A lone tryptophan sat among the exposed phenylalanines on the strands of the target, a bacterial cold-shock DNA-binding domain protein. Lysines and a histidine bordered this aromatic patch, the site addressed by a 119-residue nanobody.

Target sequence: MATGTIKWFNDAKGFGFITPDDESGDVFVHYSNIVGQSGRRTLLEGERVEYEAIEGPKGLQAMNVARAA

Starting nanobody: QVQLQESGGGLVQAGGSLRLSCAASGYTGVIDMMAWYRQAPGKEREFVAAIDDDGSTIYADSVKGRFTISRDNAKNTVYLQMNSLKPEDTAVYYCAAINDEDGEVDFYWGQGTQVTVSS

A model of the two together, with the target as the first chain:
């Protein structure tokens, strides 16, 4: 589990980037991987999040992305 | 079956500039987001910059103010102007195309172009 800050999120397109707290490199996030929200899944620039960074054939992506307190 | 071809890499002295290009083919629309990633030897591939189809740009903190991403939507081509290059910018630079098709995200990758910055 990793933590970071939303660098940018385009609500209309449903994707954006997370800046990890450990500065390991910005991570792509798609709205389908946002959890813990009912209704519209979206994130705001500057929000703190918890997530899992998964590296696979399609590159590095954030999974199970949730707002953090 | 999007195909990406990078060009413009090479050897440059620290403080110098390079301009990378990446042309996408095999796609009949405007690609949602085009991006540059890089991978230095022994390290994981890291994000450098991205630009969406509306021209909004995102940069990694390590390159902000030095690199400029741009695109030509009619040609499905993305560019990376790299100024004030440092030895730590040495890497293989990969072009990426990112599309959302019916709620599924597809990443397409080029073969990469080598950038070497000598001190």
């Amino acid at each position: 589990m990793a933590t970071g800050t939303i660098k940018w999120f385009n609500d209309a397109k449903g994707f954006g980037f997370i800046t990890p707290d450990d500065e390991s490199g910005d991570v792509f996030v798609h709205y389908s991987n946002i959890v813990g929200q009912s209704g519209r899944r979206t994130l705001l620039e500057g929000e703190r999040v918890e997530y899992e960074a998964i590296e696979g054939p399609k590159g590095l992506q954030a999974m199970n992305v949730a707002r953090a307190a | 079956q999007v195909q990406l071809q990078e060009s413009g890499g090479g050897l440059v002295q620290a403080g110098g500039s390079l301009r990378l290009s990446c042309a996408a083919s095999g796609y009949t629309g405007v690609i949602d987001m085009m991006a540059w990633y890089r991978q230095a030897p022994g390290k994981e591939r890291e994000f450098v910059a991205a630009i969406d189809d509306d021209g909004s740009t995102i940069y990694a903190d390590s390159v902000k103010g030095r690199f400029t991403i741009s695109r030509d939507n009619a040609k499905n081509t993305v560019y990376l102007q790299m100024n004030s290059l440092k030895p730590e910018d040495t890497a293989v630079y990969y072009c990426a195309a990112i599309n959302d098709e019916d709620g599924e995200v597809d990443f397409y990758w080029g073969q990469g172009t080598q950038v070497t910055v000598s001190s």

No binder was made or assayed, so every structure and binding effect here is a computed prediction. Numbering is sequential along each chain and follows no antibody scheme.

At the start, the binder's M33 in CDR1, framework F47, and A50 and I58 in CDR2 gathered around target F17. From CDR3, I98, V105 and F107 lay against target F28, while binder aspartates paired with target K7, K13 and K58. Each round mutated the best design so far, called the reference, which was initially the starting nanobody.

Round 1. Introduced into the reference, D100I produced a predicted loss in binding. The CDR3 aspartate had hydrogen-bonded to target H30, which an isoleucine side chain cannot do. The mutant could not be placed reliably on the target, so the missing bond was only a likely cause. The mutation was dropped.

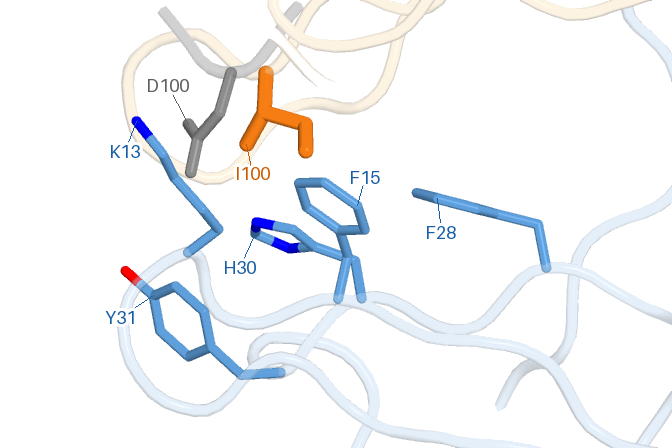
D100I near target F28, H30 and Y31, with the old side chain gray, the new one orange and target residues blue. Here and below, any dashes link polar atoms that lie close in one sampled model; the text counts only contacts that most of the models share.

Round 2. Judged against the reference, M33L conferred improved binding in the model. The CDR1 methionine had touched target W8, F15 and F17. Leucine kept F15 and F17 and reached F28 in place of W8, while binder I58 lost touch with target F17. A branched, less flexible side chain may have settled more easily onto the phenylalanines. M33L entered the reference.

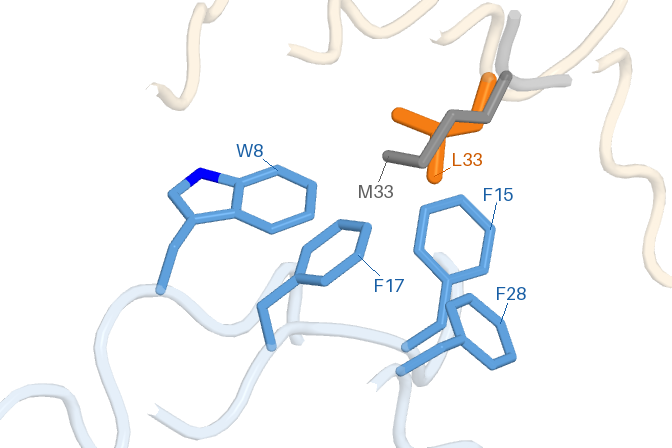
M33L among target W8, F15, F17 and F28.

Round 3. After I58D, the binder was predicted to hold the target far more loosely than the reference did. In CDR2, the aspartate kept isoleucine's contacts with target K7 and W8, adding a salt bridge to the first and a hydrogen bond to the second. However, it also sat near the like charge of target D26.

Elsewhere, binder D61 lost its salt bridge to target K7, and binder V105 its backbone hydrogen bond to target K58, although binder D54 and W109 gained contacts with target K13 and G59, respectively. Repulsion and competition for K7 probably outweighed the new bonds. I58 stayed.

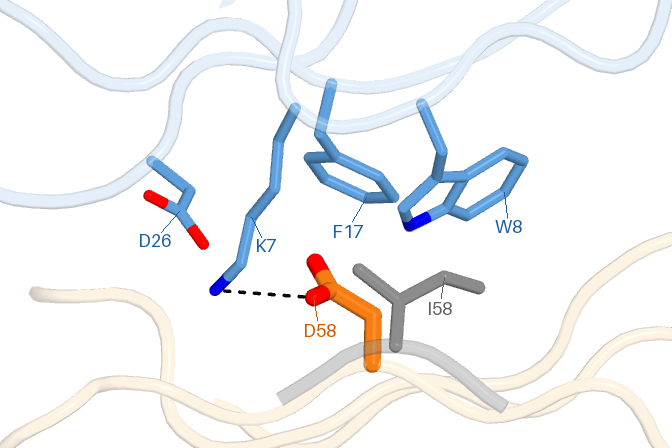
I58D beside target K7, W8, F17 and D26.

Round 4. The call for D100M, E104N and D106G together was that predicted binding went down. Methionine lay against target F15, F28 and H30 but gave up the hydrogen bond to H30. The other CDR3 mutations removed salt bridges to target K58 and made no lasting contact, and binder D32 came away from target F15. Added nonpolar contact apparently did not repay the polar losses, though no mutation could be blamed alone. None was kept.

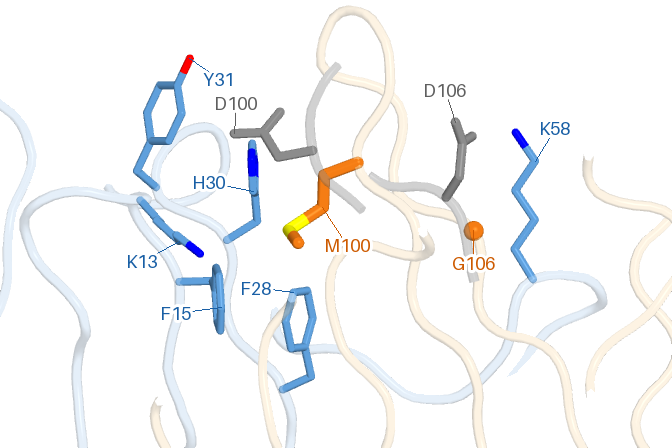
D100M and D106G with target F15, F28, H30 and K58.

Round 5. The binder with D52W was expected to bind far less avidly than the reference. This CDR2 aspartate had rested against target W8 and hydrogen-bonded to target N10. Tryptophan left no trustworthy arrangement of the complex, perhaps because its large ring could neither fit the space nor replace the carboxylate as an acceptor. D52 was retained.

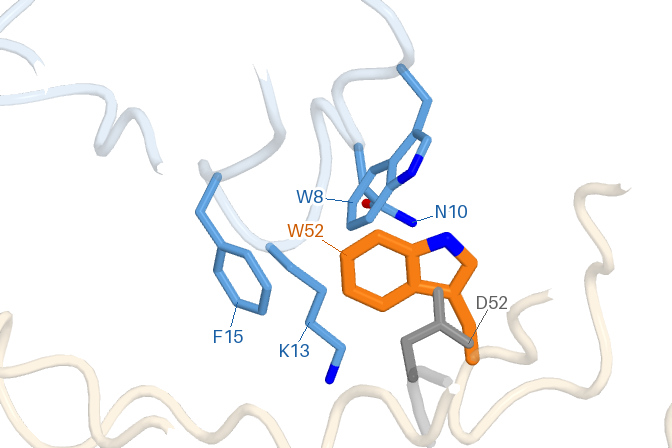
D52W near target W8, N10, K13 and F15.

Round 6. Basically, G103I pushed computed binding downward. The CDR3 glycine had only grazed target H30, Y31 and S32, and isoleucine found no stable partner. Binder V105 lost its contact with target F28 and its backbone bond to target K58, and binder F107 also left K58. New contacts, from binder E44 to target E55 and from binder D106 and W109 to target K58, did not compensate. Replacing the flexible glycine may have reshaped the loop. The reference stood.

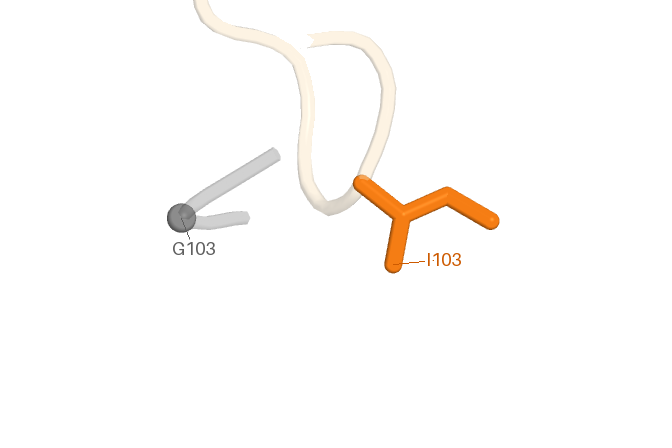
G103I with the old binder overlaid on the new pose and no target residue near enough to draw.

Round 7. Introduced together into the reference, A50F, I58F and G103F produced a large predicted loss in binding. In CDR2, A50 had touched target F17 and I58 had touched target K7 and W8, while G103 in CDR3 had skimmed the site's edge. The new rings may have crowded the interface, but the complex was too uncertain to show that or to separate their effects. The set was discarded.

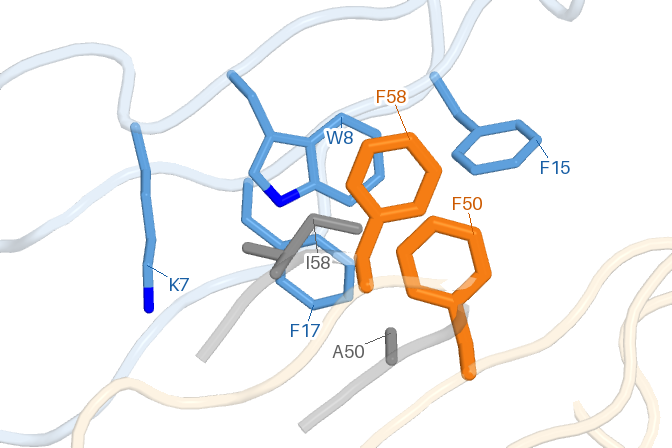
I58F and A50F with target K7, W8, F15 and F17.

Round 8. Judged against the reference, F107V conferred greatly diminished binding in the prediction. The CDR3 phenylalanine had spanned target F28, K58 and Q61, whereas the valine mutant had no dependable placement. Valine is also hydrophobic, which suggested that the reach and flat face of the ring mattered. F107 stayed.

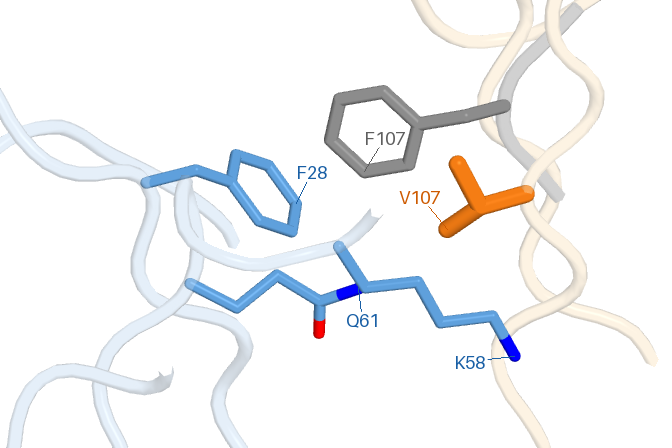
F107V beside target F28, K58 and Q61.

Round 9. After D32T, D106N and F107P, the modelled binder held on much more loosely than the reference. Binder D32 in CDR1 had paired with target K13 and touched F15, and binder D106 had paired with target K58. Both charges disappeared along with the ring that met target F28, and no reliable complex emerged. Given round 8, losing that ring might have sufficed, but this round could not apportion the loss. Nothing was carried forward.

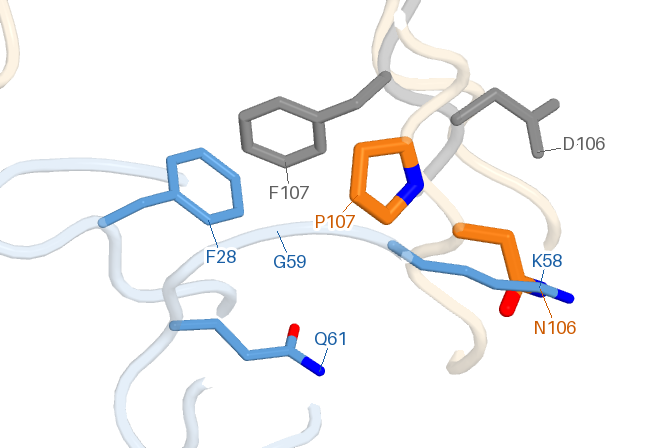
F107P and D106N near target F28, K58, G59 and Q61.

Round 10. For L33G, D53L and G103Q, the call was that predicted binding fell sharply. Glycine removed the side chain covering target F15, F17 and F28, leucine removed the CDR2 charge paired with target K13, and glutamine replaced the flexible CDR3 glycine. Each was a plausible cost, but the mutant's contacts could not be established. The reference was unchanged.

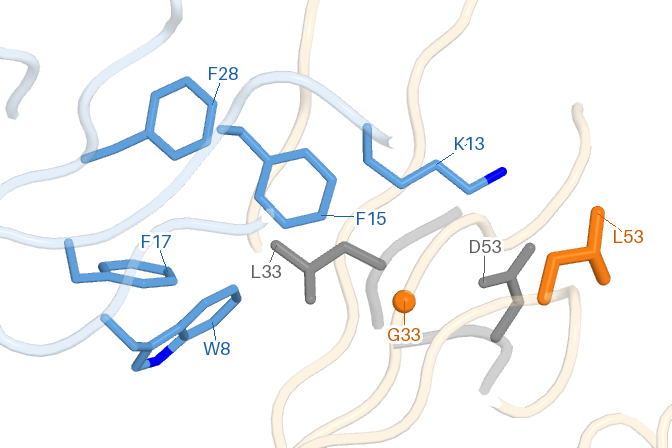
L33G and D53L with target K13, F15, F17 and F28.

Round 11. The binder with F107Y was predicted to bind less avidly than the reference. Tyrosine preserved the contacts with target F28, K58 and Q61, added G59, and hydrogen-bonded to the backbone of target L60. Binder I58 also regained target F17, but binder D106 lost its salt bridge to target K58. Accommodating the hydroxyl may have cost more than its bond returned, although the contacts gave no clear explanation. Phenylalanine was kept.

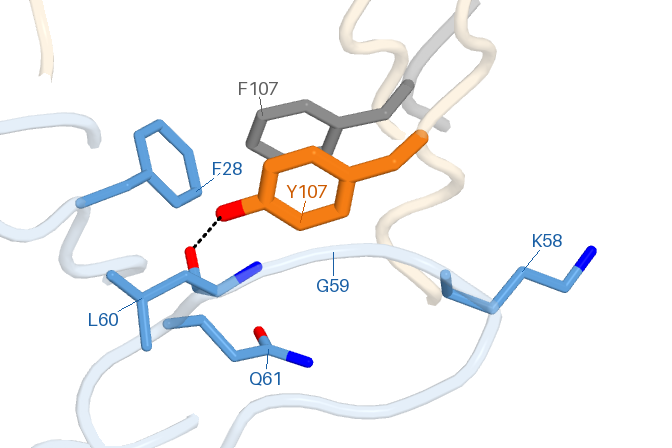
F107Y among target F28, K58, G59, L60 and Q61.

Round 12. In short, L33G, D100E and G103N pushed modelled binding steeply downward. The binder again lost the leucine over the target's phenylalanines, the acid that had bonded to target H30 grew longer, and the loop glycine gained a side chain. With no credible bound structure, it remained unknown whether glutamate alone could have served H30. All three mutations were dropped.

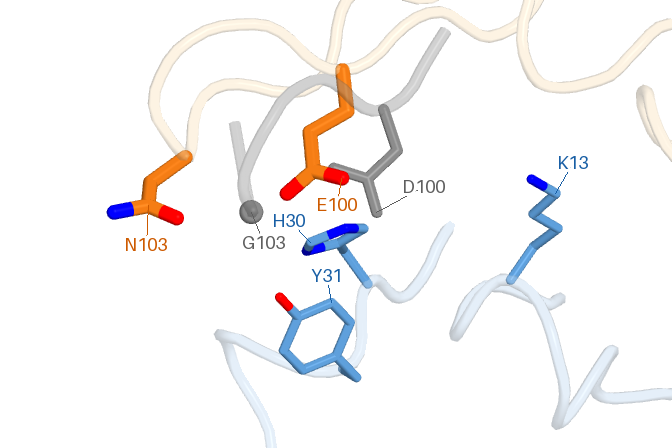
D100E and G103N near target K13, H30 and Y31.

Round 13. Introduced into the reference, D32T, D52F and S56I produced a large loss in computed binding. Binder D32 had engaged target K13 and F15, binder D52 had engaged target W8 and N10, and S56 in CDR2 had just brushed W8. The mutant's position on the target was unresolved. A ring at position 52 recalled round 5, though the other mutations could also have contributed. The reference stood.

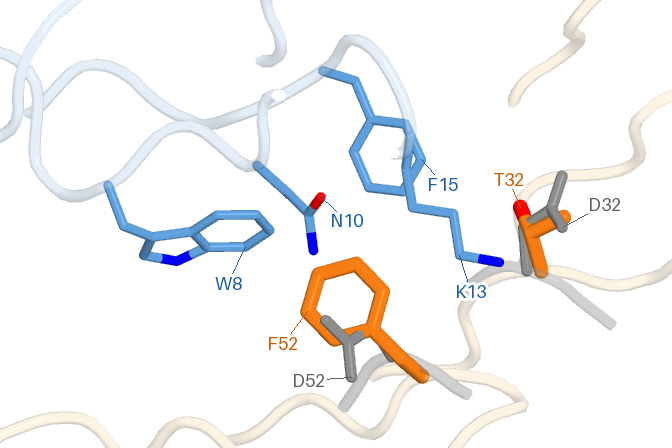
D52F and D32T with target W8, N10, K13 and F15.

Round 14. Judged against the reference, L33I, D52K and F107I conferred much weaker predicted binding. They changed the branching over the target's phenylalanines, reversed the charge beside target N10, and removed the ring next to target F28. No placement was convincing, so poorer shape fit and an unsuitable positive charge both remained conjectures. None was adopted.

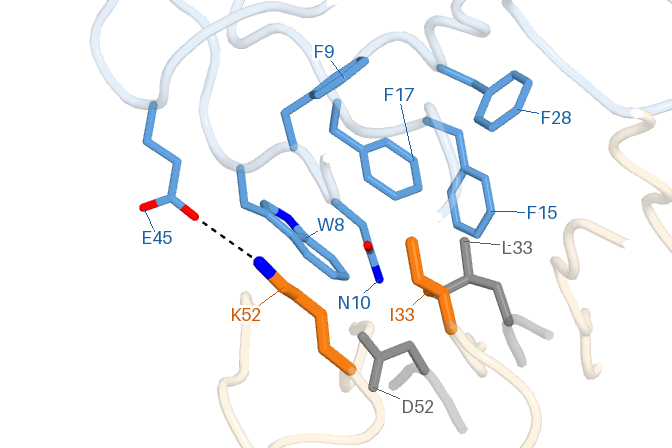
L33I and D52K with target W8, N10, F15, F17 and F28.

Round 15. After E104R, the binder was expected to hold on about as tightly as the reference. The CDR3 glutamate's salt bridge to target K58 disappeared, and arginine made no persistent contact. That bridge seemed dispensable, perhaps because binder D106 also paired with the lysine. With no gain, E104 stayed.

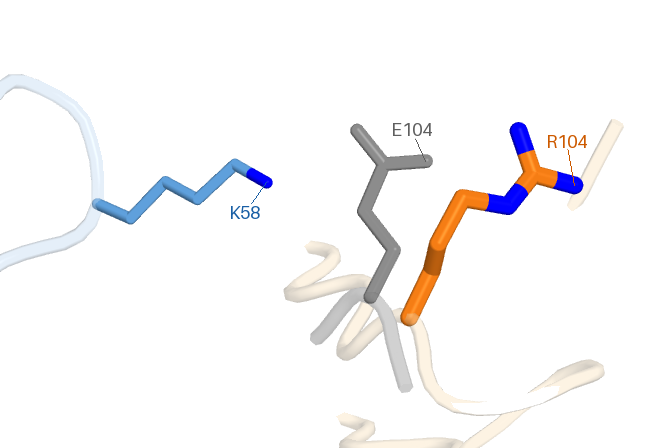
E104R and target K58.

Round 16. The call for L33Y was that modelled binding went far down. Leucine had fitted against target F15, F17 and F28, but the tyrosine mutant could not be positioned with confidence. Taken with round 2, this suggested a space suited to a compact aliphatic group and too tight or nonpolar for a hydroxyl-bearing ring. L33 remained.

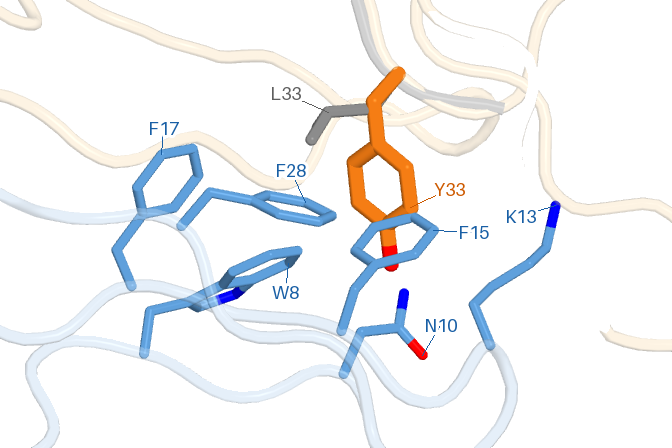
L33Y overlaid on the earlier design's pose, with target W8, F15, F17 and F28.

Round 17. The binder with V105A was predicted to bind more avidly than the reference. In CDR3, alanine still touched target F28 and H30, although valine's backbone hydrogen bond to target K58 was gone. The contacts did not explain the gain, but a smaller side chain may have eased the loop's fit. V105A joined M33L in the reference.

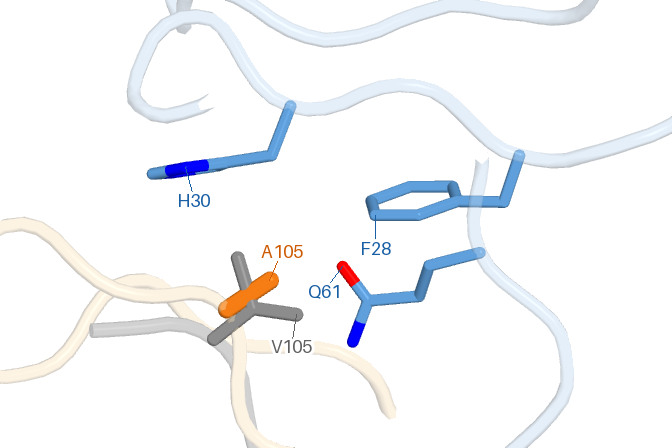
V105A beside target F28, H30 and Q61.

Round 18. Basically, T57S, I58P and N99L pushed predicted binding upward. In CDR2, serine lightly touched target W8 where threonine had made no lasting contact, and proline lay against target W8 and F17 instead of K7 and W8. Position 99 in CDR3 had no regular target partner before or after. Binder S56 gained a hydrogen bond to target W8, and binder D32 settled against target K13. The set may have shaped CDR2 around the tryptophan, but no single mutation could be credited. All three were kept.

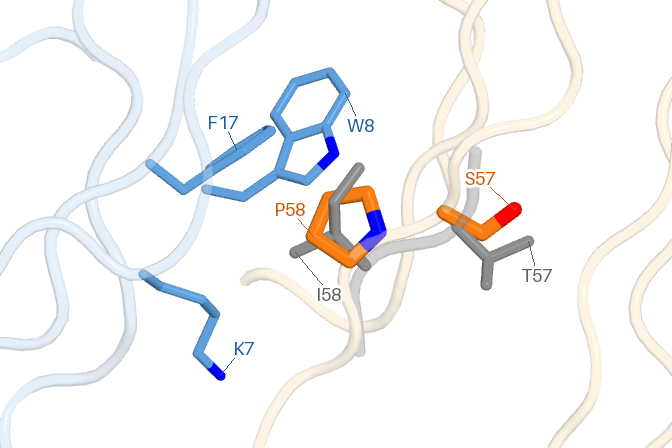
I58P and T57S with target K7, W8 and F17.

The best design overall carried M33L, T57S, I58P, N99L and V105A. It was predicted to bind far better than the starting nanobody, and its interface was modelled with confidence.

Final nanobody: QVQLQESGGGLVQAGGSLRLSCAASGYTGVIDLMAWYRQAPGKEREFVAAIDDDGSSPYADSVKGRFTISRDNAKNTVYLQMNSLKPEDTAVYYCAAILDEDGEADFYWGQGTQVTVSS

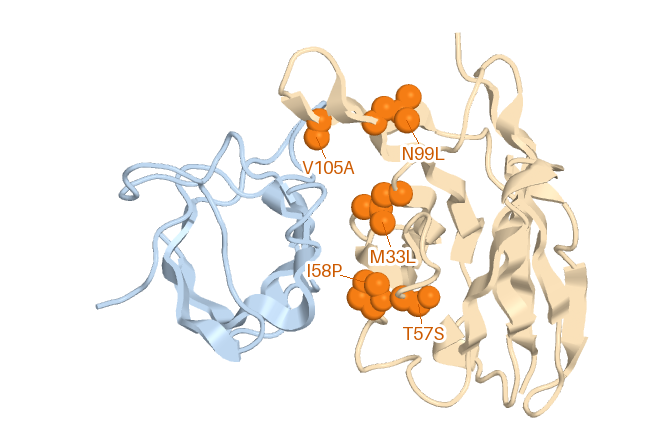
The final complex, with the target pale blue, the binder pale orange and side chains that differ from the start as orange spheres.

The predictions favored covering the target's aromatic patch with nonpolar side chains of closely matched size. On the binder, that meant leucine at 33 over target W8, F15, F17 and F28, alanine at 105 against target F28 and H30, and phenylalanine at 107 beside target F28 and Q61. Proline at 58 met target W8 and F17, though it was tried only in combination. Binder F47, A50 and I98 completed this surface but were never tested individually.

Around the patch, the predictions favored keeping binder D52 and D100 for hydrogen bonds to target N10 and H30, and glycine at 103 in the loop. Binder D32, D53 and D61 met the target's lysines in the final model, with their separate value untested, while the charge at binder 104 mattered little. The predictions disfavored large rings at binder positions 33 and 52, an acid at 58 near target D26, and either shrinking F107 or giving it a hydroxyl.